# Mutants of an antibody Fv directed at a VapC toxin

The target was a bacterial VapC family toxin from a type II toxin-antitoxin system.

Target sequence: MNLLLDTHALIWFLEGDDSLSVAAKEHIENPENINFVSVATFWEIAIKVSLNKLTMQMALHDFKQTIWENGLEVLPISIEHALFVSQLPFHHRDPFDRILIAQATIDNMAIVSRDKAMQFYNVKTVW

Starting Fv, numbered sequentially along each chain: VH: EVTLKESGPALVKPTQTLTLTCTFSGFSSHINYIRGGWIRQPPGKALEWLANIYSLDQKYYNPSLKNRLTISKDTSKNQVVLTMTNMDPVDTATYYCARAIPFLFGVWGQGTMVTVSS VL: DIQMTQSPSSLSASVGDRVTITCLASEDINNRLAWYQQKPGKAPKLLIYAASDLQSGVPSRFSGSGSGTDYTLTISSLQPEDFATYYCQQAYSSSVTFGGGTKVEIK

The predicted pose of the binder on its target:
């Protein structure tokens, strides 16, 4: 199964935070699943850190190596991903969540997210 | 930085059971994220994978050796343990533990030589 | 199990030579291929993952290429420290398999 982690799921996984649900942890830690992190998630984290809205236990420059060491793969954003956002209904206005929904829809991935608004899109969610 | 060290006997008699321990150190965040495997190499021969264990106790074994292998972990001690039954002189090898990511091996121990002889 | 056929089994080369090692998988492994270097008496060291991505600290003279079932490790200009045995390994399946190894020796 191909999984796309949202920002909170990623941070909670990397920091070992119990806010990550049992089901999400089981899916992420199943070695037969492929776990992806969008480039958009890196962008969101960088913005939130620059605005003092997110505190992380690790330095940002170590982040890419930490992603790799935990078996997570980086998912780039294609033109098709970006343009598909225009077709999404406005159950969510956050541009970072909207691009994740587009990527998951086009690439046939399940989204790992606590956000119940994800259920209003035609995309599989894990929580 | 994560480091791994193998420990166990250097000499085992035929038919005996081998028990090897891999100790992980230098973890930055979580004991429960132990992901480890065992690979052996007979002198002058190729690498042979034995078993992997993951943080939720998922276990995978080399099919040709599955009935002789047991892998387990002790998260309180940051250890992965391999047990191999009915040892034979052909099992003489260097045994490595390594950190699994998830099916490749990014960090290896130094290896421990195990000789099986009467 | 996915069989990994590595060739050649050994080769002799001089410093400065371009060296090419091939690895054939018995089925498509979707670029889930790793290359390891092993020097005598030492543990293997990961060089390349995902067929073509260099591990941190690996010199740029090492490169990986290929797709599907056919993969190649290239050393563009062989150095004295590159005389070692090289292994490919498929990371596609939970039943891990290695190639038979390629010993690179000084000519």
């Amino acid at each position: 199964m191909n999984l796309l982690l949202d920002t909170h799921a990623l941070i909670w996984f990397l920091e070992g935070d119990d806010s990550l649900s049992v089901a999400a942890k089981e899916h992420i830690e199943n070695p037969e699943n492929i776990n992806f992190v969008s480039v958009a998630t890196f962008w969101e984290i960088a913005i939130k850190v620059s605005l003092n809205k997110l505190t992380m236990q690790m330095a940002l420059h170590d982040f890419k190596q930490t992603i790799w060491e935990n078996g997570l793969e980086v998912l780039p954003i294609s033109i098709e991903h970006a343009l598909f956002v225009s077709q999404l209904p406005f159950h969510h206005r956050d541009p970072f969540d909207r691009i994740l929904i587009a990527q998951a829809t086009i690439d046939n991935m399940a989204i790992v997210s606590r956000d119940k608004a994800m259920q209003f899109y035609n995309v599989k969610t894990v929580w | 930085e994560v480091t791994l060290k193998e420990s166990g006997p250097a000499l085992v008699k035929p038919t005996q059971t081998l028990t090897l321990t891999c100790t992980f150190s230098g973890f930055s965040s979580h004991i429960n994220y132990i992901r480890g495997g065992w690979i052996r190499q007979p002198p002058g021969k190729a690498l042979e994978w034995l078993a992997n264990i993951y943080s939720l106790d998922q276990k995978y074994y080399n099919p040709s050796l599955k009935n002789r292998l047991t892998i387990s972990k002790d998260t309180s001690k940051n250890q992965v343990v391999l047990t191999m039954t009915n040892m034979d002189p052909v099992d003489t090898a260097t045994y490595y533990c390594a950190r699994a990511i998830p099916f490749l091996f990014g960090v290896w121990g130094q290896g421990t030589m195990v000789t099986v002889s009467s | 199990d996915i069989q990994m056929t590595q060739s050649p089994s050994s080769l002799s080369a001089s410093v400065g030579d371009r060296v090419t090692i091939t690895c054939l998988a018995s089925e498509d492994i979707n670029n889930r291929l790793a290359w390891y270097q092993q020097k005598p008496g030492k543990a293997p060291k990961l060089l390349i993952y995902a067929a073509s991505d260099l591990q941190s600290g690996v010199p740029s003279r090492f490169s990986g290429s290929g797709s599907g079932t056919d993969y190649t490790l290239t050393i563009s200009s062989l150095q004295p420290e590159d005389f070692a045995t090289y292994y490919c390994q498929q990371a596609y399946s939970s039943s891990v398999t290695f190639g038979g190894g390629t010993k690179v020796e000084i000519k």

All structures and changes in binding were predicted by computation, and none was measured in the laboratory.

## VH tyrosine 60 to arginine

Changing VH tyrosine 60 to arginine was predicted to be severely detrimental. The tyrosine had rested against target Pro31 and hydrogen-bonded to Glu32 in the same loop. The mutant could not be placed reliably, which suggested that a positive charge near the glutamate was no substitute for the phenolic ring. The starting design remained the incumbent.

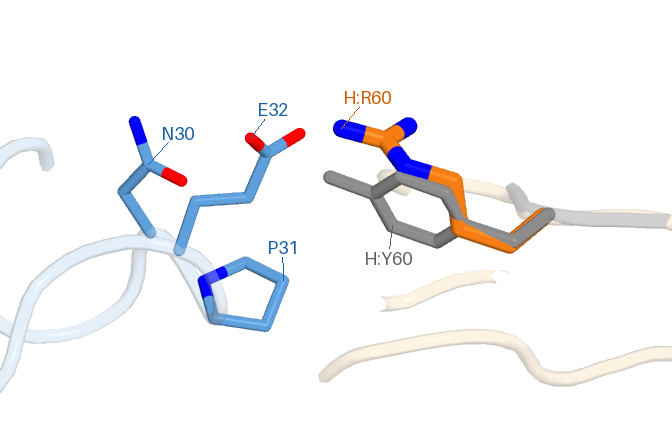
VH tyrosine 60 (gray) to arginine (orange), overlaid on the earlier pose, with target Asn30, Pro31 and Glu32 in blue. Each close-up shows one of several predicted models, with close polar atoms joined by dashes; the text goes by what most predictions agree on, which may be fewer bonds.

## VH isoleucine 101 to leucine

When VH isoleucine 101 was changed to leucine, predicted affinity slipped. This CDR-H3 residue had lain against Trp68 and Glu69 on a target helix, and the mutant gave no dependable binding geometry. Since the two side chains are isomers, the position of the branch probably mattered. Isoleucine was kept.

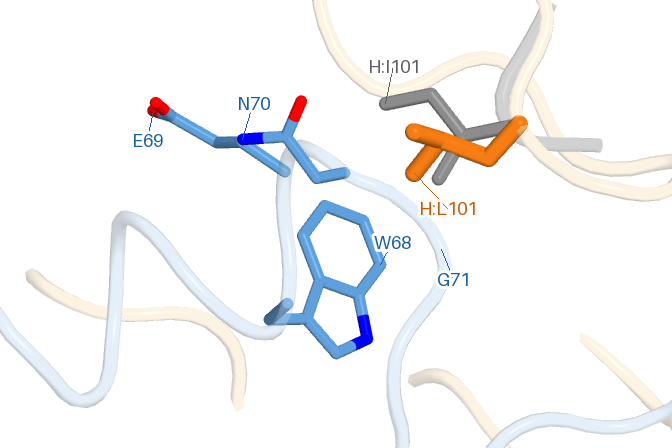
VH isoleucine 101 to leucine, beside target Trp68 and Glu69.

## VH tyrosine 54 to tryptophan

With VH tyrosine 54 changed to tryptophan, the modelled grip was far looser than before. The CDR-H2 tyrosine had pressed against target Pro31, a favorable pairing of aromatic and proline rings. The larger indole may not have fitted, although the mutant's placement was too uncertain to tell. The incumbent stood.

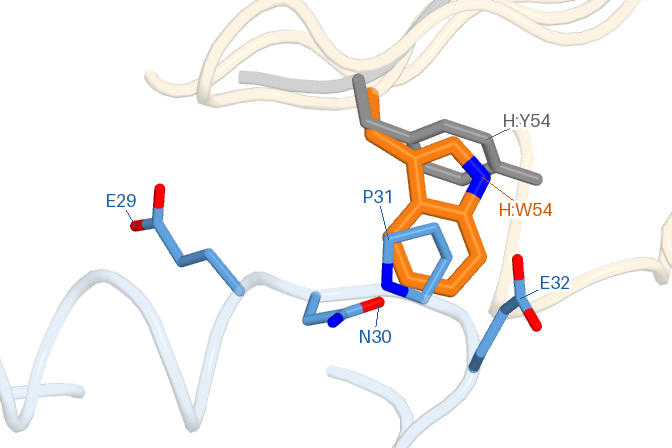
VH tyrosine 54 to tryptophan, overlaid on the earlier pose near target Glu29 and Pro31.

## VH serine 29 to arginine and VL serine 56 to arginine

Relative to the incumbent, changing both VH serine 29 and VL serine 56 to arginine seemed, in the prediction, to favor complex formation. VH Ser29 had made no consistent contact, whereas its replacement grazed target Leu14. At VL 56, a glancing contact with target Gln65 became close packing. Meanwhile, VH Tyr33 lost its hydrogen bond to the backbone of target Phe13. Longer reach may have helped, but neither mutation could be credited alone. Both were carried forward.

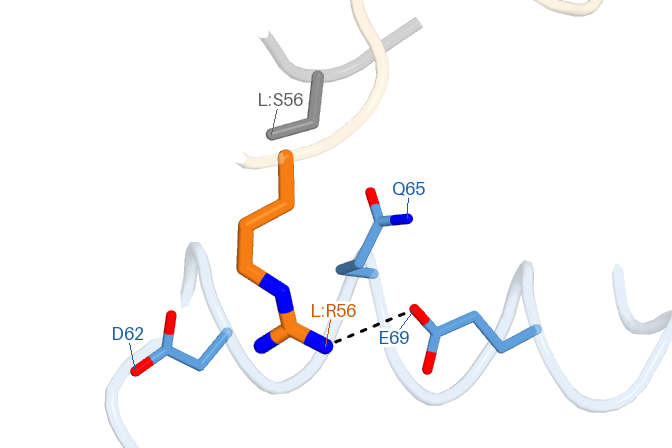
VL serine 56 to arginine, with target Asp62, Gln65 and Glu69.

## VH arginine 29 to leucine

The computed verdict on VH arginine 29 to leucine was that it was inconsequential. The faint contact with target Leu14 disappeared, while VH His30 settled against target Glu15. A positive charge at VH 29 thus appeared dispensable in this background. The incumbent kept its arginine.

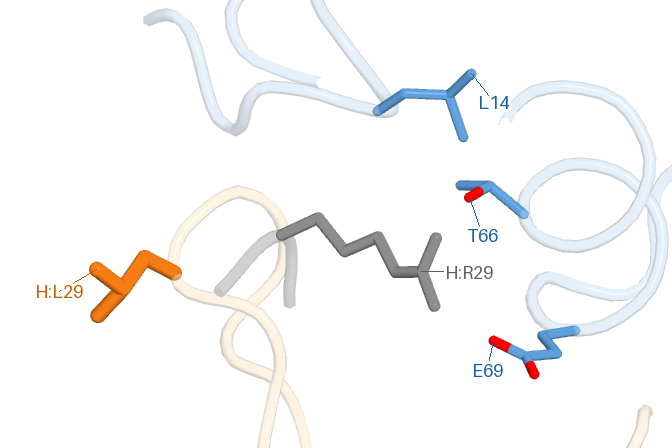
VH arginine 29 to leucine, with target Leu14, Thr66 and Glu69.

## VH tyrosine 33 to phenylalanine

Where VH tyrosine 33 became phenylalanine, predicted affinity was essentially preserved. The tyrosine had lain against target Phe13 and Glu29, and phenylalanine retained the Phe13 contact. The hydroxyl seemed to add little in this incumbent, which already lacked the hydrogen bond to that residue's backbone. Tyrosine stayed.

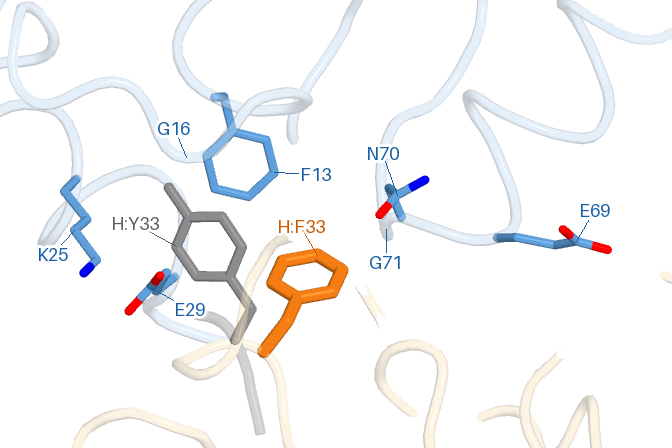
VH tyrosine 33 to phenylalanine, near target Phe13 and Glu29.

## VH phenylalanine 103 to tyrosine

The predicted hold on the target was looser after VH phenylalanine 103 was changed to tyrosine. The new ring still met target Pro31 and added a hydrogen bond to its backbone, but the Fv shifted on the target. Accommodating the hydroxyl may have cost more than the bond returned, and the mutation was dropped.

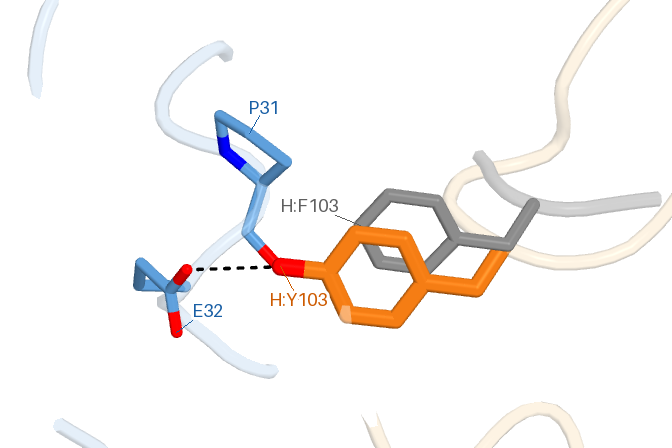
VH phenylalanine 103 to tyrosine, beside target Pro31 and Glu32.

## VL arginine 56 to serine

Compared with the incumbent, returning VL arginine 56 to serine seemed to leave modelled complex formation unaffected. Contact with target Gln65 became marginal again, and VH Tyr33 regained its hydrogen bond to the target Phe13 backbone. The two changes may have offset each other, and VH Arg29 appeared able to sustain the earlier gain alone. The incumbent retained both arginines.

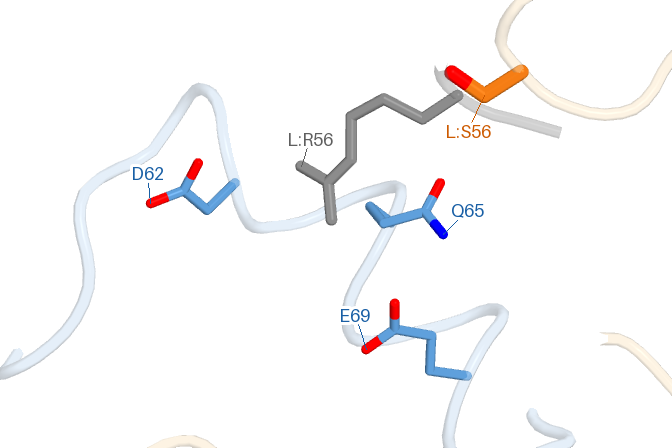
VL arginine 56 to serine, with target Asp62, Gln65 and Glu69.

## VH arginine 35 to phenylalanine and VH proline 102 to leucine

Together, VH arginine 35 to phenylalanine and VH proline 102 to leucine were computed to be highly detrimental. In the incumbent, the arginine had brushed target Glu29 and Asn70, and the proline had sat against target Pro31. No reliable complex emerged. A hydrophobic ring may have suited the arginine's polar surroundings poorly, but the two effects could not be separated. Neither mutation was kept.

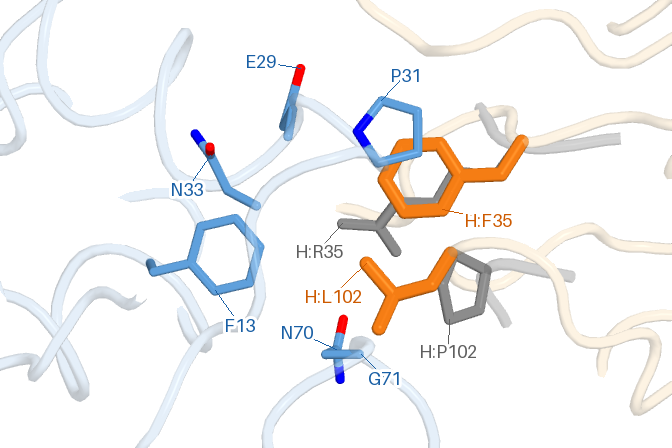
VH arginine 35 to phenylalanine and VH proline 102 to leucine, with target Glu29, Pro31 and Asn70.

## VH tyrosine 54 to tryptophan in the two-arginine background

When VH tyrosine 54 to tryptophan was repeated on this incumbent, predicted affinity fell steeply. The tyrosine had still been seated on target Pro31, and the mutant again lacked a trustworthy placement. The arginines at VH 29 and VL 56 had evidently not made the larger ring tolerable, and tyrosine remained.

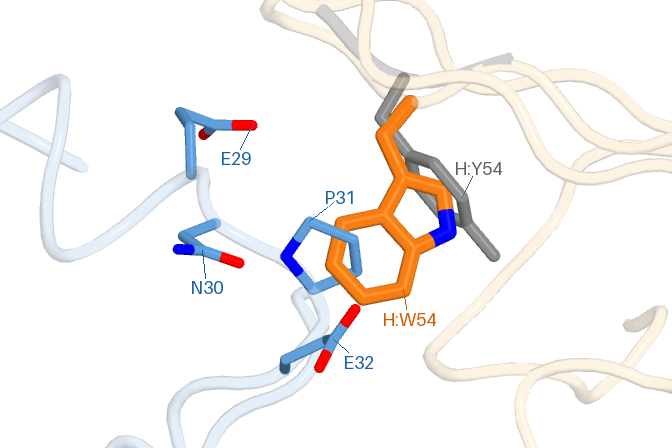
VH tyrosine 54 to tryptophan, superimposed on the earlier pose with target Glu29 through Glu32.

## VH asparagine 32 to valine

Changing VH asparagine 32 to valine gave a tighter predicted grip. Both side chains only skimmed target Gly16, so their own contacts did not explain the gain. The adjacent VH Tyr33, however, recovered its hydrogen bond to the target Phe13 backbone. The β-branched valine may have acted indirectly, by shaping CDR-H1. This mutant became the incumbent.

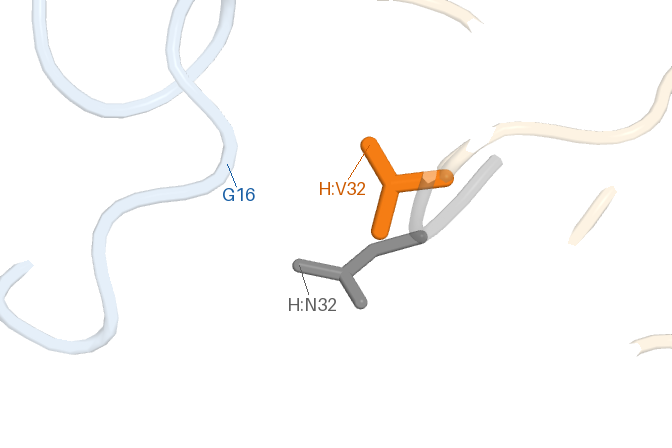
VH asparagine 32 to valine, beside target Gly16.

## VL arginine 32 to serine

Against the new incumbent, VL arginine 32 to serine was predicted to disfavor complex formation strongly. The CDR-L1 arginine had formed a salt bridge with Glu73 on a target strand. Serine offered neither the charge nor the reach, and the mutant had no well-defined binding mode, implying that the ion pair was an anchor. Arginine was retained.

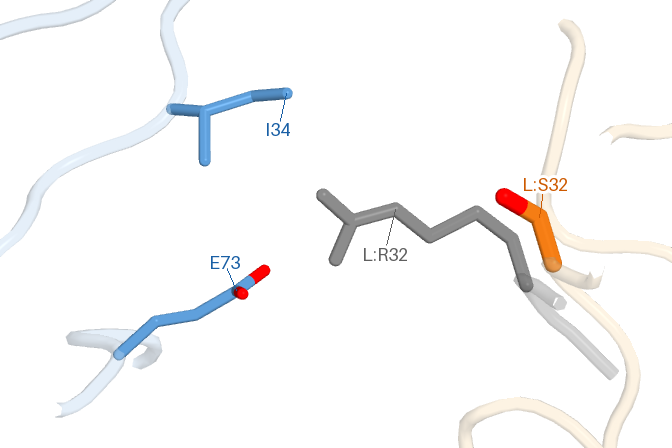
VL arginine 32 to serine, with target Ile34 and Glu73.

## VH tyrosine 33 to aspartate

VH tyrosine 33 to aspartate was judged detrimental in the prediction. The tyrosine had leaned on target Phe13 and Glu29 and bonded to the Phe13 backbone, whereas aspartate found no lasting partner. VH Ile101 also lost contact with target Glu69.

New contacts did not compensate: VH Arg29 hydrogen-bonded to target Gln57, while VH His30 met target Met58 and bonded through its own backbone to target Asn70. Given the tolerance of phenylalanine, the likely causes were loss of the ring and a negative charge near target Glu29. The incumbent was unchanged.

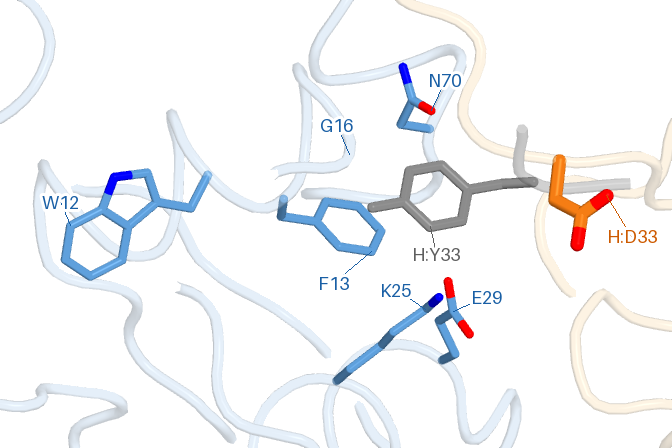
VH tyrosine 33 to aspartate, with target Phe13, Glu29 and Asn70.

## VH arginine 29 to leucine and VH tyrosine 54 to valine

Where VH arginine 29 to leucine was combined with VH tyrosine 54 to valine, expected affinity dropped sharply. In this incumbent the arginine had hydrogen-bonded to the backbone of target Gln57, and the tyrosine had covered target Pro31. The mutant could not be positioned with confidence and was set aside. Suspicion fell on the valine, since leucine at VH 29 had been tolerated, but that was in a background without the Gln57 bond.

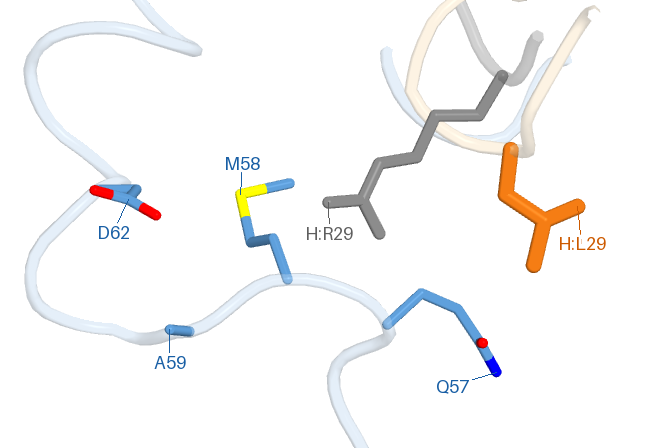
VH arginine 29 to leucine, near target Gln57, Met58 and Asp62.

## VH proline 102 to arginine

With VH proline 102 changed to arginine, the computed grip was far tighter than before. Proline had simply rested on target Pro31, whereas arginine hydrogen-bonded to the target backbone at Pro31 and Asn33. VH Arg99 also gained a salt bridge with target Glu69. Loops often leave backbone carbonyls exposed, and a long side chain rich in donors probably suited this one. The mutant became the incumbent.

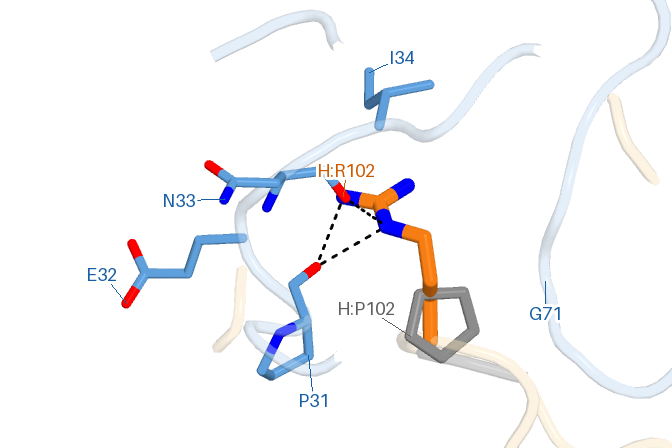
VH proline 102 to arginine, with target Pro31, Asn33 and Gly71.

## VH phenylalanine 103 to asparagine

Relative to that incumbent, VH phenylalanine 103 to asparagine appeared to disfavor the modelled complex greatly. The ring had lain against target Pro31 and Glu32, which asparagine scarcely reached. VH Tyr33 and VH Gln58 lost their packing against target Glu29 and Pro31, respectively, and VH Tyr60 lost its hydrogen bond to target Glu32.

VH Ile101 gained contact with target Asn70, and VH Arg102 with target Gly71, including a bond to its backbone, but these did not suffice. The ring seemed to support contacts well beyond its own, and it was kept.

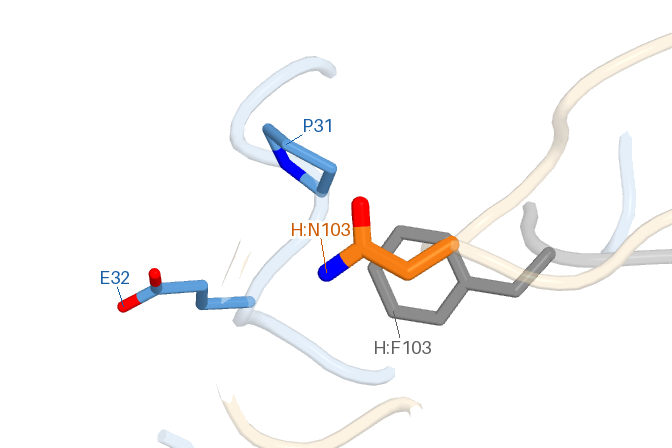
VH phenylalanine 103 to asparagine, beside target Pro31 and Glu32.

## VH arginine 102 to lysine and VL arginine 32 to tryptophan

The pairing of VH arginine 102 to lysine with VL arginine 32 to tryptophan was predicted to be detrimental. Lysine lay against target Pro31 and Gly71 and kept the backbone bond to Asn33, but not that to Pro31. Tryptophan traded the salt bridge with target Glu73 for packing against target Ile34, and the bridge between VH Arg99 and target Glu69 also disappeared. Nonpolar contact apparently repaid only part of the polar loss, though neither mutation was tested alone. The incumbent stood.

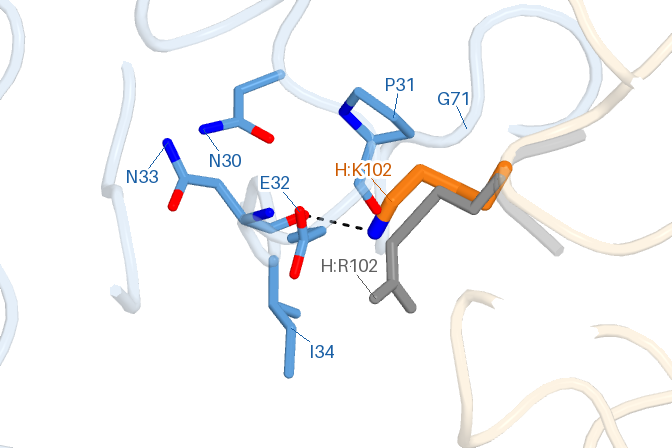
VH arginine 102 to lysine, with target Pro31, Asn33 and Gly71.

## The resulting design

Best design overall: VH: EVTLKESGPALVKPTQTLTLTCTFSGFSRHIVYIRGGWIRQPPGKALEWLANIYSLDQKYYNPSLKNRLTISKDTSKNQVVLTMTNMDPVDTATYYCARAIRFLFGVWGQGTMVTVSS VL: DIQMTQSPSSLSASVGDRVTITCLASEDINNRLAWYQQKPGKAPKLLIYAASDLQRGVPSRFSGSGSGTDYTLTISSLQPEDFATYYCQQAYSSSVTFGGGTKVEIK

This Fv carried VH serine 29 to arginine, VH asparagine 32 to valine, VH proline 102 to arginine and VL serine 56 to arginine. It was predicted to bind far better than the starting design, and its interface was modelled with confidence.

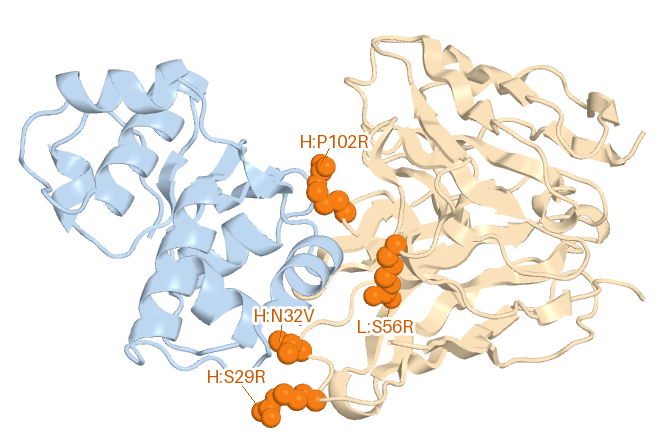
The final complex, with the target pale blue, the Fv pale orange and the side chains that differ from the start as orange spheres.

## What the target asked of a binder

The predictions favored surrounding the target's Pro31 loop with aromatic rings, namely VH Tyr54, Tyr60 and Phe103, while VH Arg102 hydrogen-bonded to its backbone. They also favored arginines opposite the target's glutamates: VL Arg32 at Glu73 and, with less direct evidence, VH Arg99 at Glu69 and VH Arg35 at Glu29.

On the target's helices, Phe13 was best met by an aromatic ring at VH 33, with valine preferred to asparagine at VH 32. Target Trp68 was enclosed by VH Ile101 together with VH Leu104 and VL Leu46, Tyr49 and Gln55, of which only the isoleucine was varied. VH 29 and VL 56 each tolerated a substitution.

The predictions argued against small polar residues at VH 33, VH 103 or VL 32, and against arginine at VH 60. Even conservative mutations were disfavored where the fit seemed close: tryptophan at VH 54, leucine at VH 101 and tyrosine at VH 103.